# Designing a minibinder against a PhiE125 gp8 family phage protein

Target, a PhiE125 gp8 family phage protein from Sphingobium: MVLVLVREEAGVLGASLDELKEYLRIGGSGEDGLLERLLRSATALCEQFVGQWLILGEARATVLADGGWQRLSARPVAAILGVEAVAPDGEAVALAADAYAIDIDAAGDRWVRGQPLDGRRVLKVRYQAGMAEDADGLPEPIRQGIVRLAAEHFSARESEVATPPAVVGALWRPWRRMRLT

Starting binder, 67 residues: HDPESVPVFVIPRNADPGELRELLREAERQIREFLRSNPGRDKPLNEELFDVVIRDIAEIIEERQRQ

A model of the two together, with the target as the first chain:
């Protein structure tokens, strides 16, 4: 069972400020703060829509060490950075790779399993997730949708919405990851 | 089978110290509500998970504030 995922957000933009300014045909820098904020919001909405992190980042998961499989919720998983078994007092012991198990299911999700170790019934899993190292590595439709959404919000003075417009959703849909249950 | 998504906490890049403290309080509240809404779990083990997560979030916030 996975109870909590903690993500440290590190200034993620799924498209460059220059791309947005070129789209809007803005030459000066007077609006840069607003435009960057809109890009950040559009990037977050894209991640929510596709169910994946766009840019590589570190994720920390706290899961049970009960012998059962625990799914890592940040996607796509690029690497497992380390696994620790944690005691009730917070003391942690790094686990060697043969002390826990990793699996990838048919949907591409990553799973972790560990047994209790000396009263340590909690695993802390550090891993890396994301589609690309930077915005330039993202598929063009992803960047185009982010730029378009940010530009729409800039022009219309609309507040951020929970669901992207249909045309933006169509650009992003090929990368959408949904669980089949 | 339990299909619910686990709570996800994002540490905002531009949050001031007051906003970070509110994030920690909100994380505590959400985790306690999640644990309360999932009856049948071992309560001492759930509190152990809670403490680990809260400690981790607090450490991230402290690191952020030193910069």

The binder's strand and the loop before it pair backbone to backbone with target L5 and R7. Its first helix touches target L3, while its second lies across target T62, L64, V86 and V122 and forms salt bridges with target E8, R121 and K124.

All structures and outcomes here are computed, and none has been confirmed by experiment. Each design is compared with the template, the best sequence so far. Substitutions are always in the binder.

## Design 1

Do R13K, F34Y and R55A reduce binding to the target?

Result: No, predicted binding holds, and the template stays. Loop residue K13 hydrogen-bonds through its backbone to target E9, where R13 packed. In the first helix, Y34 only grazes target V2 and L3, whereas F34 rested on L3. A55 drops a marginal contact, and binder E4 gains a salt bridge with target R71. Small gains and losses may cancel.

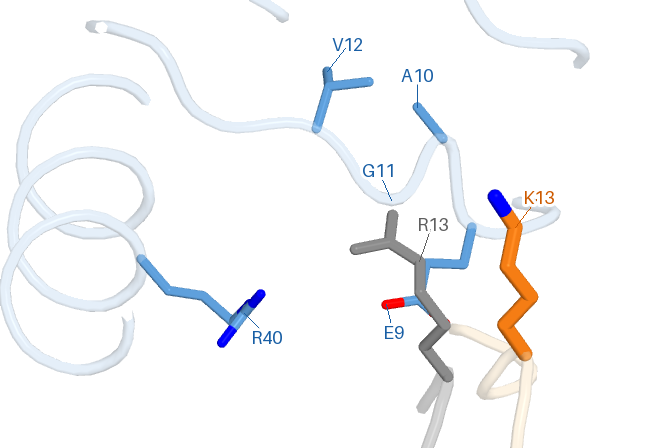
R13K near target E9, A10 and G11, with the old side chain gray, the new one orange and target residues blue. Here and below, any dashes link polar atoms that lie close in one sampled model; the description keeps to bonds found in a majority of the models.

## Design 2

Does the F9V variant enhance binding to the target?

Result: Yes, it enhances predicted binding and becomes the template. This strand position loses its packing against target V4 but keeps its backbone hydrogen bonds to target L5 and R7. Valine is compact and favors strands, so it may let the backbones pair more comfortably.

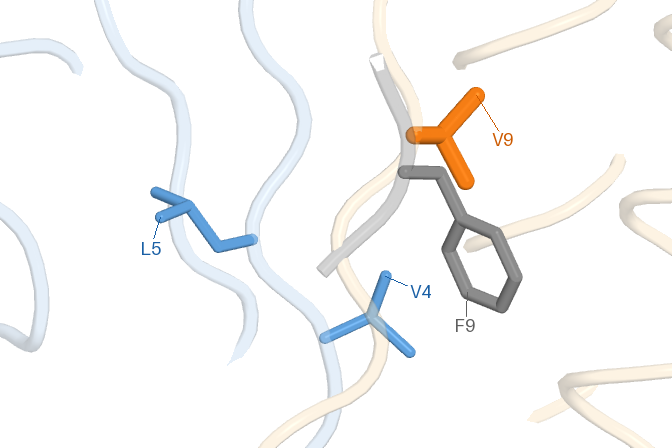
F9V beside target V4 and L5.

## Design 3

Would V9M with V53Q be a gain or a loss for binding?

Result: A predicted loss, so neither is kept. M9 no longer pairs with target L5 and R7, and merely brushes target L3 and V4. In the second helix, polar Q53 keeps target T62 but loses the nonpolar target V4. Either change could be responsible.

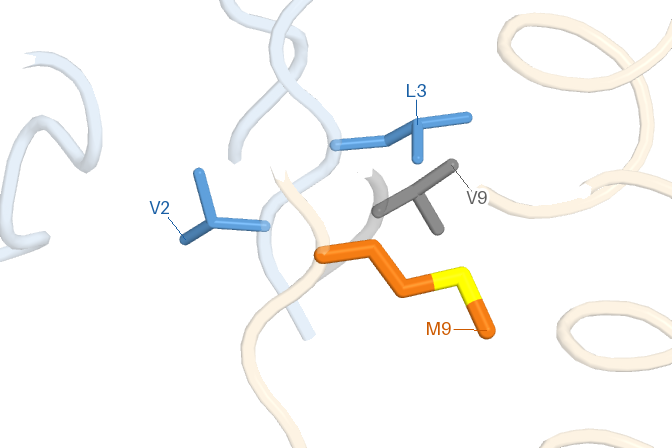
V9M near target V2 and L3, with the old binder laid onto the new pose.

## Design 4

Is the P12H, L49Y and R55N variant predicted to strengthen or weaken binding?

Result: Predicted to weaken it greatly, and it is set aside. In the template, P12 skims target E9, L49 sits against target L64 and V122, and R55 meets target G90. The variant has no reliable placement, so its contacts cannot be read. Crowding by the larger tyrosine is one possibility.

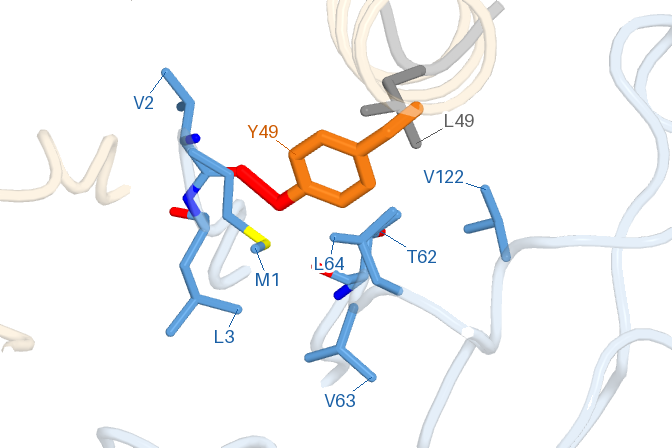
L49Y among target L3, T62, L64 and V122.

## Design 5

Does P44E compromise binding relative to the template?

Result: No, it is a predicted improvement and is carried forward. Neither residue touches the target consistently, so contacts do not explain the gain. Glutamate may suit this early part of the second helix.

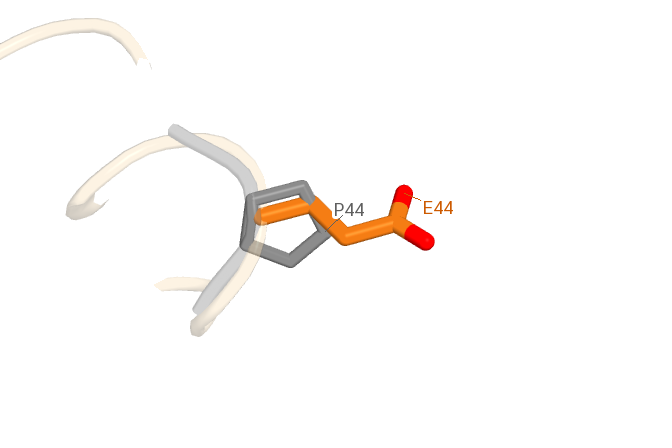
P44E, with no target residue close enough to be drawn.

## Design 6

Do I31F and V53I make this a better binder?

Result: No, a far worse one by prediction, and both are dropped. In the template, I31 in the first helix and V53 in the second both press on target V4, and V53 also meets target T62. The variant's position is too uncertain to interpret, but enlarging both side chains may overfill the space they share.

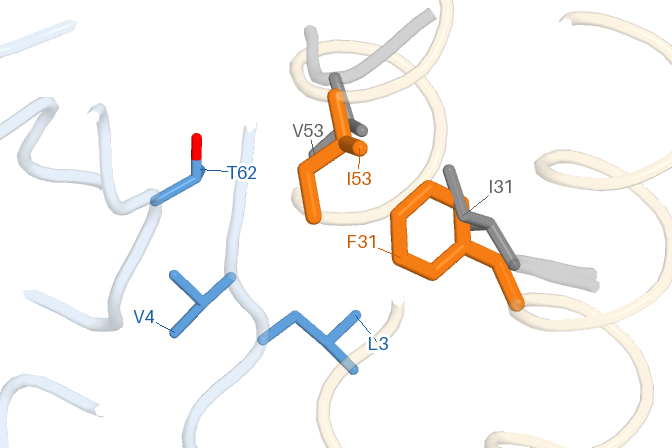
V53I and I31F around target L3, V4 and T62.

## Design 7

Do V6P and F50V reduce binding to the target?

Result: No, they increase predicted binding, and both join the template. P6 keeps the contact with target V2 and gives up target V4. Position 50 has no lasting target contact either way, while binder I60 gains one with target E8. Proline may stiffen the loop entering the strand, though its effect is not isolated.

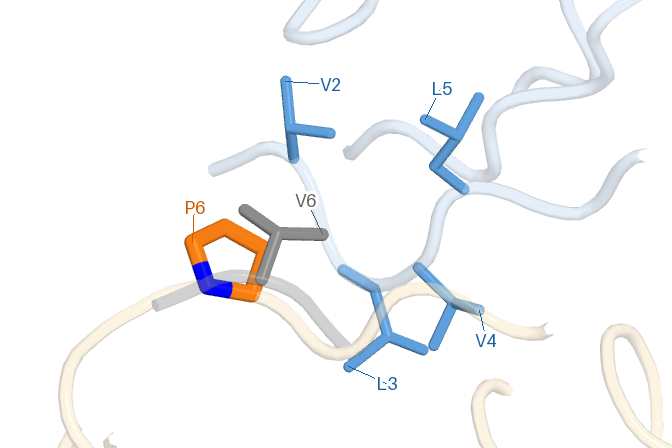
V6P alongside target V2, L3, V4 and L5.

## Design 8

Does the V53A and E63R variant enhance binding?

Result: Yes, it enhances predicted binding and becomes the template. A53 keeps target T62 but releases target L3 and V4, and binder L35 now reaches target M1. R63 puts a positive charge near target R60, normally unfavorable, where E63 had no stable contact. The smaller alanine may let the helix settle closer, but neither substitution is tried alone.

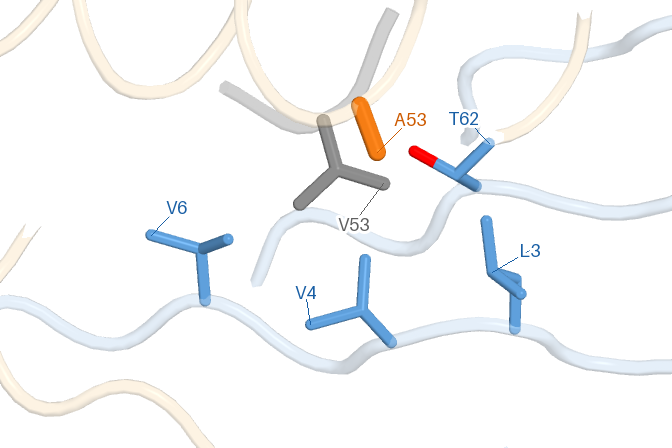
V53A facing target L3, V4, V6 and T62.

## Design 9

Would D56I be a gain or a loss for binding?

Result: A predicted loss, so D56 stays. From the second helix, aspartate forms salt bridges with target R60 and K124. Isoleucine packs against both and against target V6, but cannot balance their charge. Although binder E59 picks up a bridge to target K124, this basic patch appears to prefer an acid at 56.

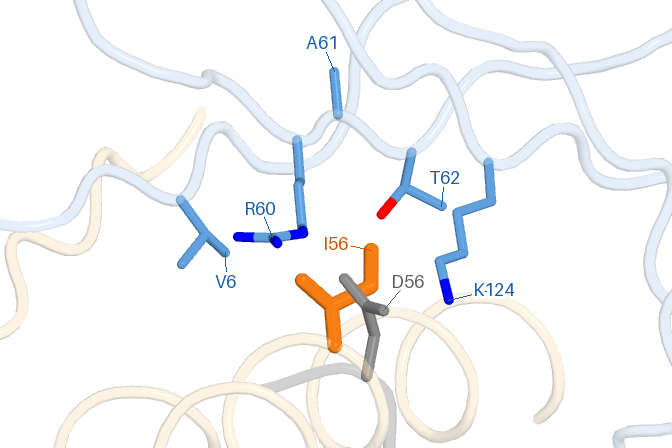
D56I near target V6, R60 and K124.

## Design 10

Is the R41L variant predicted to strengthen or weaken binding?

Result: Predicted to weaken it, so R41 stays. This loop arginine lies against target M1 and L64, while leucine touches only M1. Arginine's length probably lets it span both.

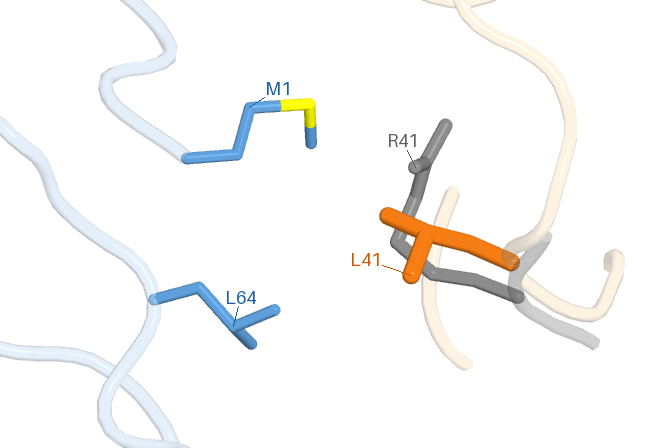
R41L with target M1 and L64.

## Design 11

Does V10I compromise binding relative to the template?

Result: No, it roughly matches it in predicted binding, and the template is unchanged. Both strand-favoring residues rest on target E9, and the extra carbon finds no new partner.

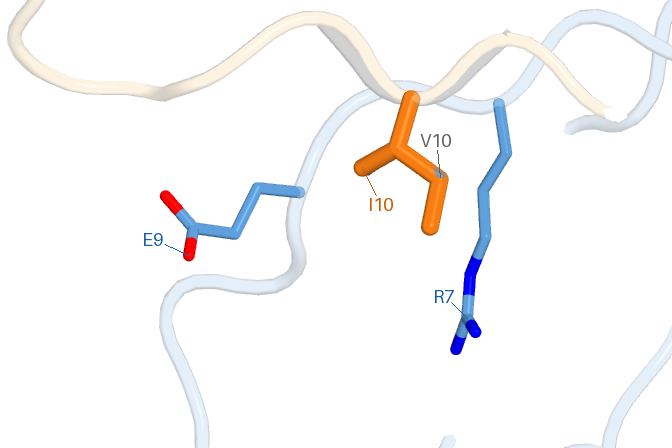
V10I beside target R7 and E9.

## Design 12

Do V10I and E48M together make this a better binder?

Result: No, a worse one by prediction, and neither is kept. I10 still meets target E9. In the second helix, M48 preserves packing on target P88 and V122 but loses glutamate's salt bridge to target R121. Binder A53 also leaves target T62. Since V10I alone makes little difference, E48M is the likely cause, probably through the missing charge.

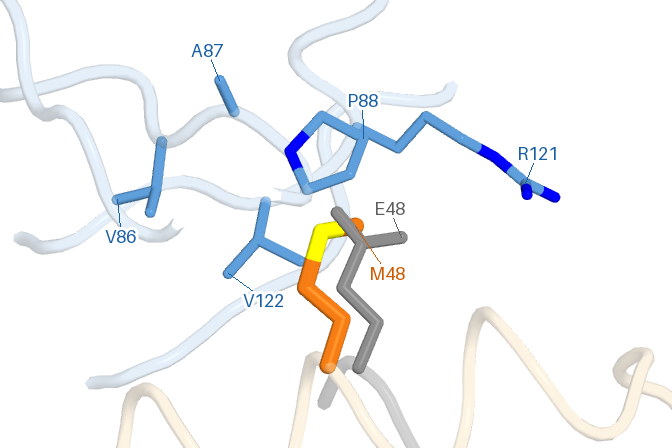
E48M near target P88, R121 and V122.

## Design 13

Do L49V, V52A and R55D reduce binding to the target?

Result: No, they increase predicted binding, and all are carried forward. V49 trades target V122 for target L3. A52 lets go of target V86 and V122 but keeps target K124. Like R55, D55 grazes target G90, and it also brings an acid near target K124. Binder V9 and V10 gain packing on target V6 and R7, respectively, while binder I31 and L35 lose contacts. A slimmer helix face may help the strand seat, though the credit cannot be divided.

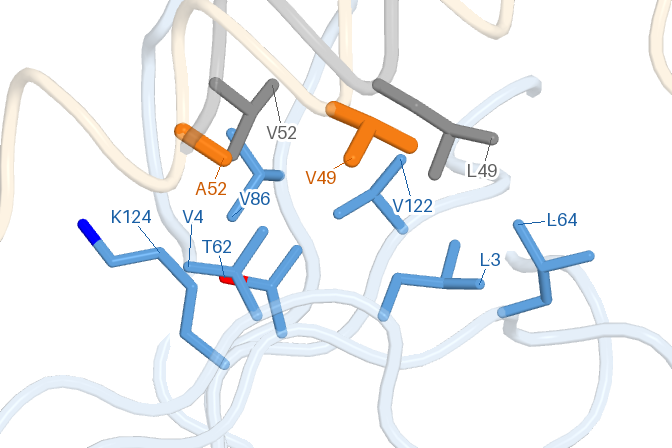
L49V and V52A facing target L3, V86, V122 and K124.

## Design 14

Does the V9I, D42H and D56Y variant enhance binding?

Result: No, it sharply reduces predicted binding and is discarded. I9 keeps valine's contacts. In the loop, H42 exchanges a salt bridge with target R121 for packing on target L3 and L64. Y56 reaches target V6 and R126 and hydrogen-bonds to the backbone of target V125, but forfeits the bridges to target R60 and K124. As with D56I, added packing does not seem to replace charge pairing.

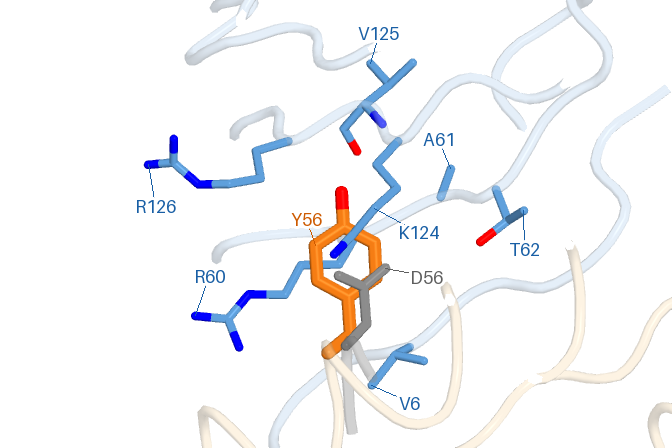
D56Y among target V6, R60, K124, V125 and R126.

## Design 15

Would D55Q with I60K be a gain or a loss for binding?

Result: A large predicted loss, so the template stands. Q55 still skims target G90 but loses the slight contact with target K124. I60 packed on target E8 and R60, whereas K60 leaves E8 and sets a positive charge against R60. Binder E59 also loses its bridge to that arginine. Repulsion is plausible, although D55Q may contribute.

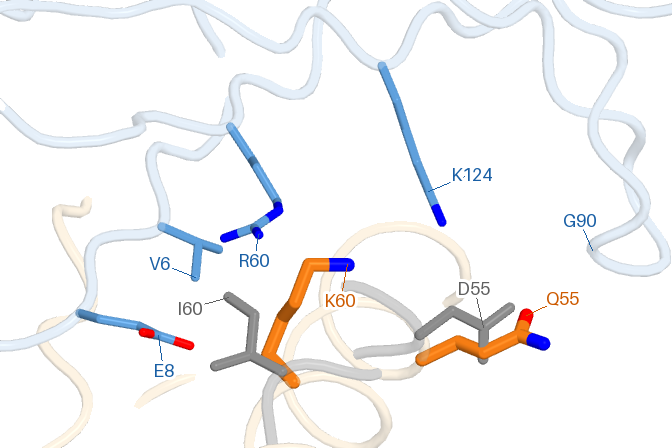
I60K and D55Q near target E8, R60, G90 and K124.

## What this target wants from a binder

Design 13 is the best overall, with a confidently modelled interface and far better predicted binding than the start. It carries V6P, F9V, P44E, L49V, F50V, V52A, V53A, R55D and E63R.

Final sequence: HDPESPPVVVIPRNADPGELRELLREAERQIREFLRSNPGRDKELNEEVVDAAIDDIAEIIERRQRQ

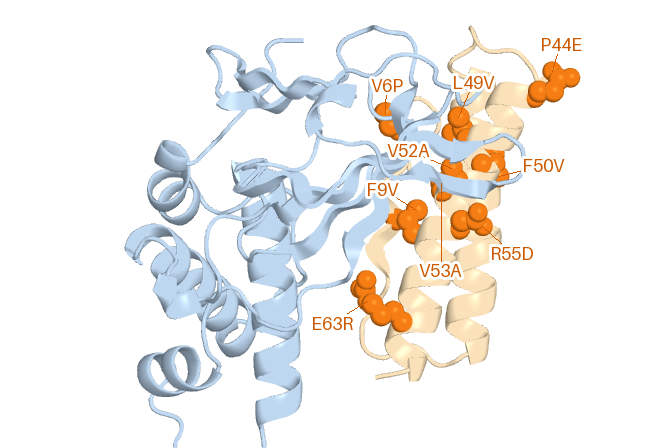
The final complex, with the target pale blue, the binder pale orange and side chains that differ from the start as orange spheres.

The predictions favor a binder whose backbone at positions 7, 9 and 11 pairs with target L5, R7 and E9. Valine suits position 9, and either valine or isoleucine suits 10. Binder P6, I31 and F34 cover the nonpolar target M1, L3 and V4, and the long R41 reaches target L64.

On the second helix, the predictions favor small nonpolar residues at 49, 52 and 53, though these are tested only in combination. They also favor acids facing the target's basic residues: binder D56 for target R60 and K124, and binder E48 and probably D42 for target R121. Glutamate is preferred to proline at 44, away from the interface.

The modelled results argue against trading those acids for extra packing and, less certainly, against larger side chains at 31, 49 and 53 or lysine in place of the nonpolar I60.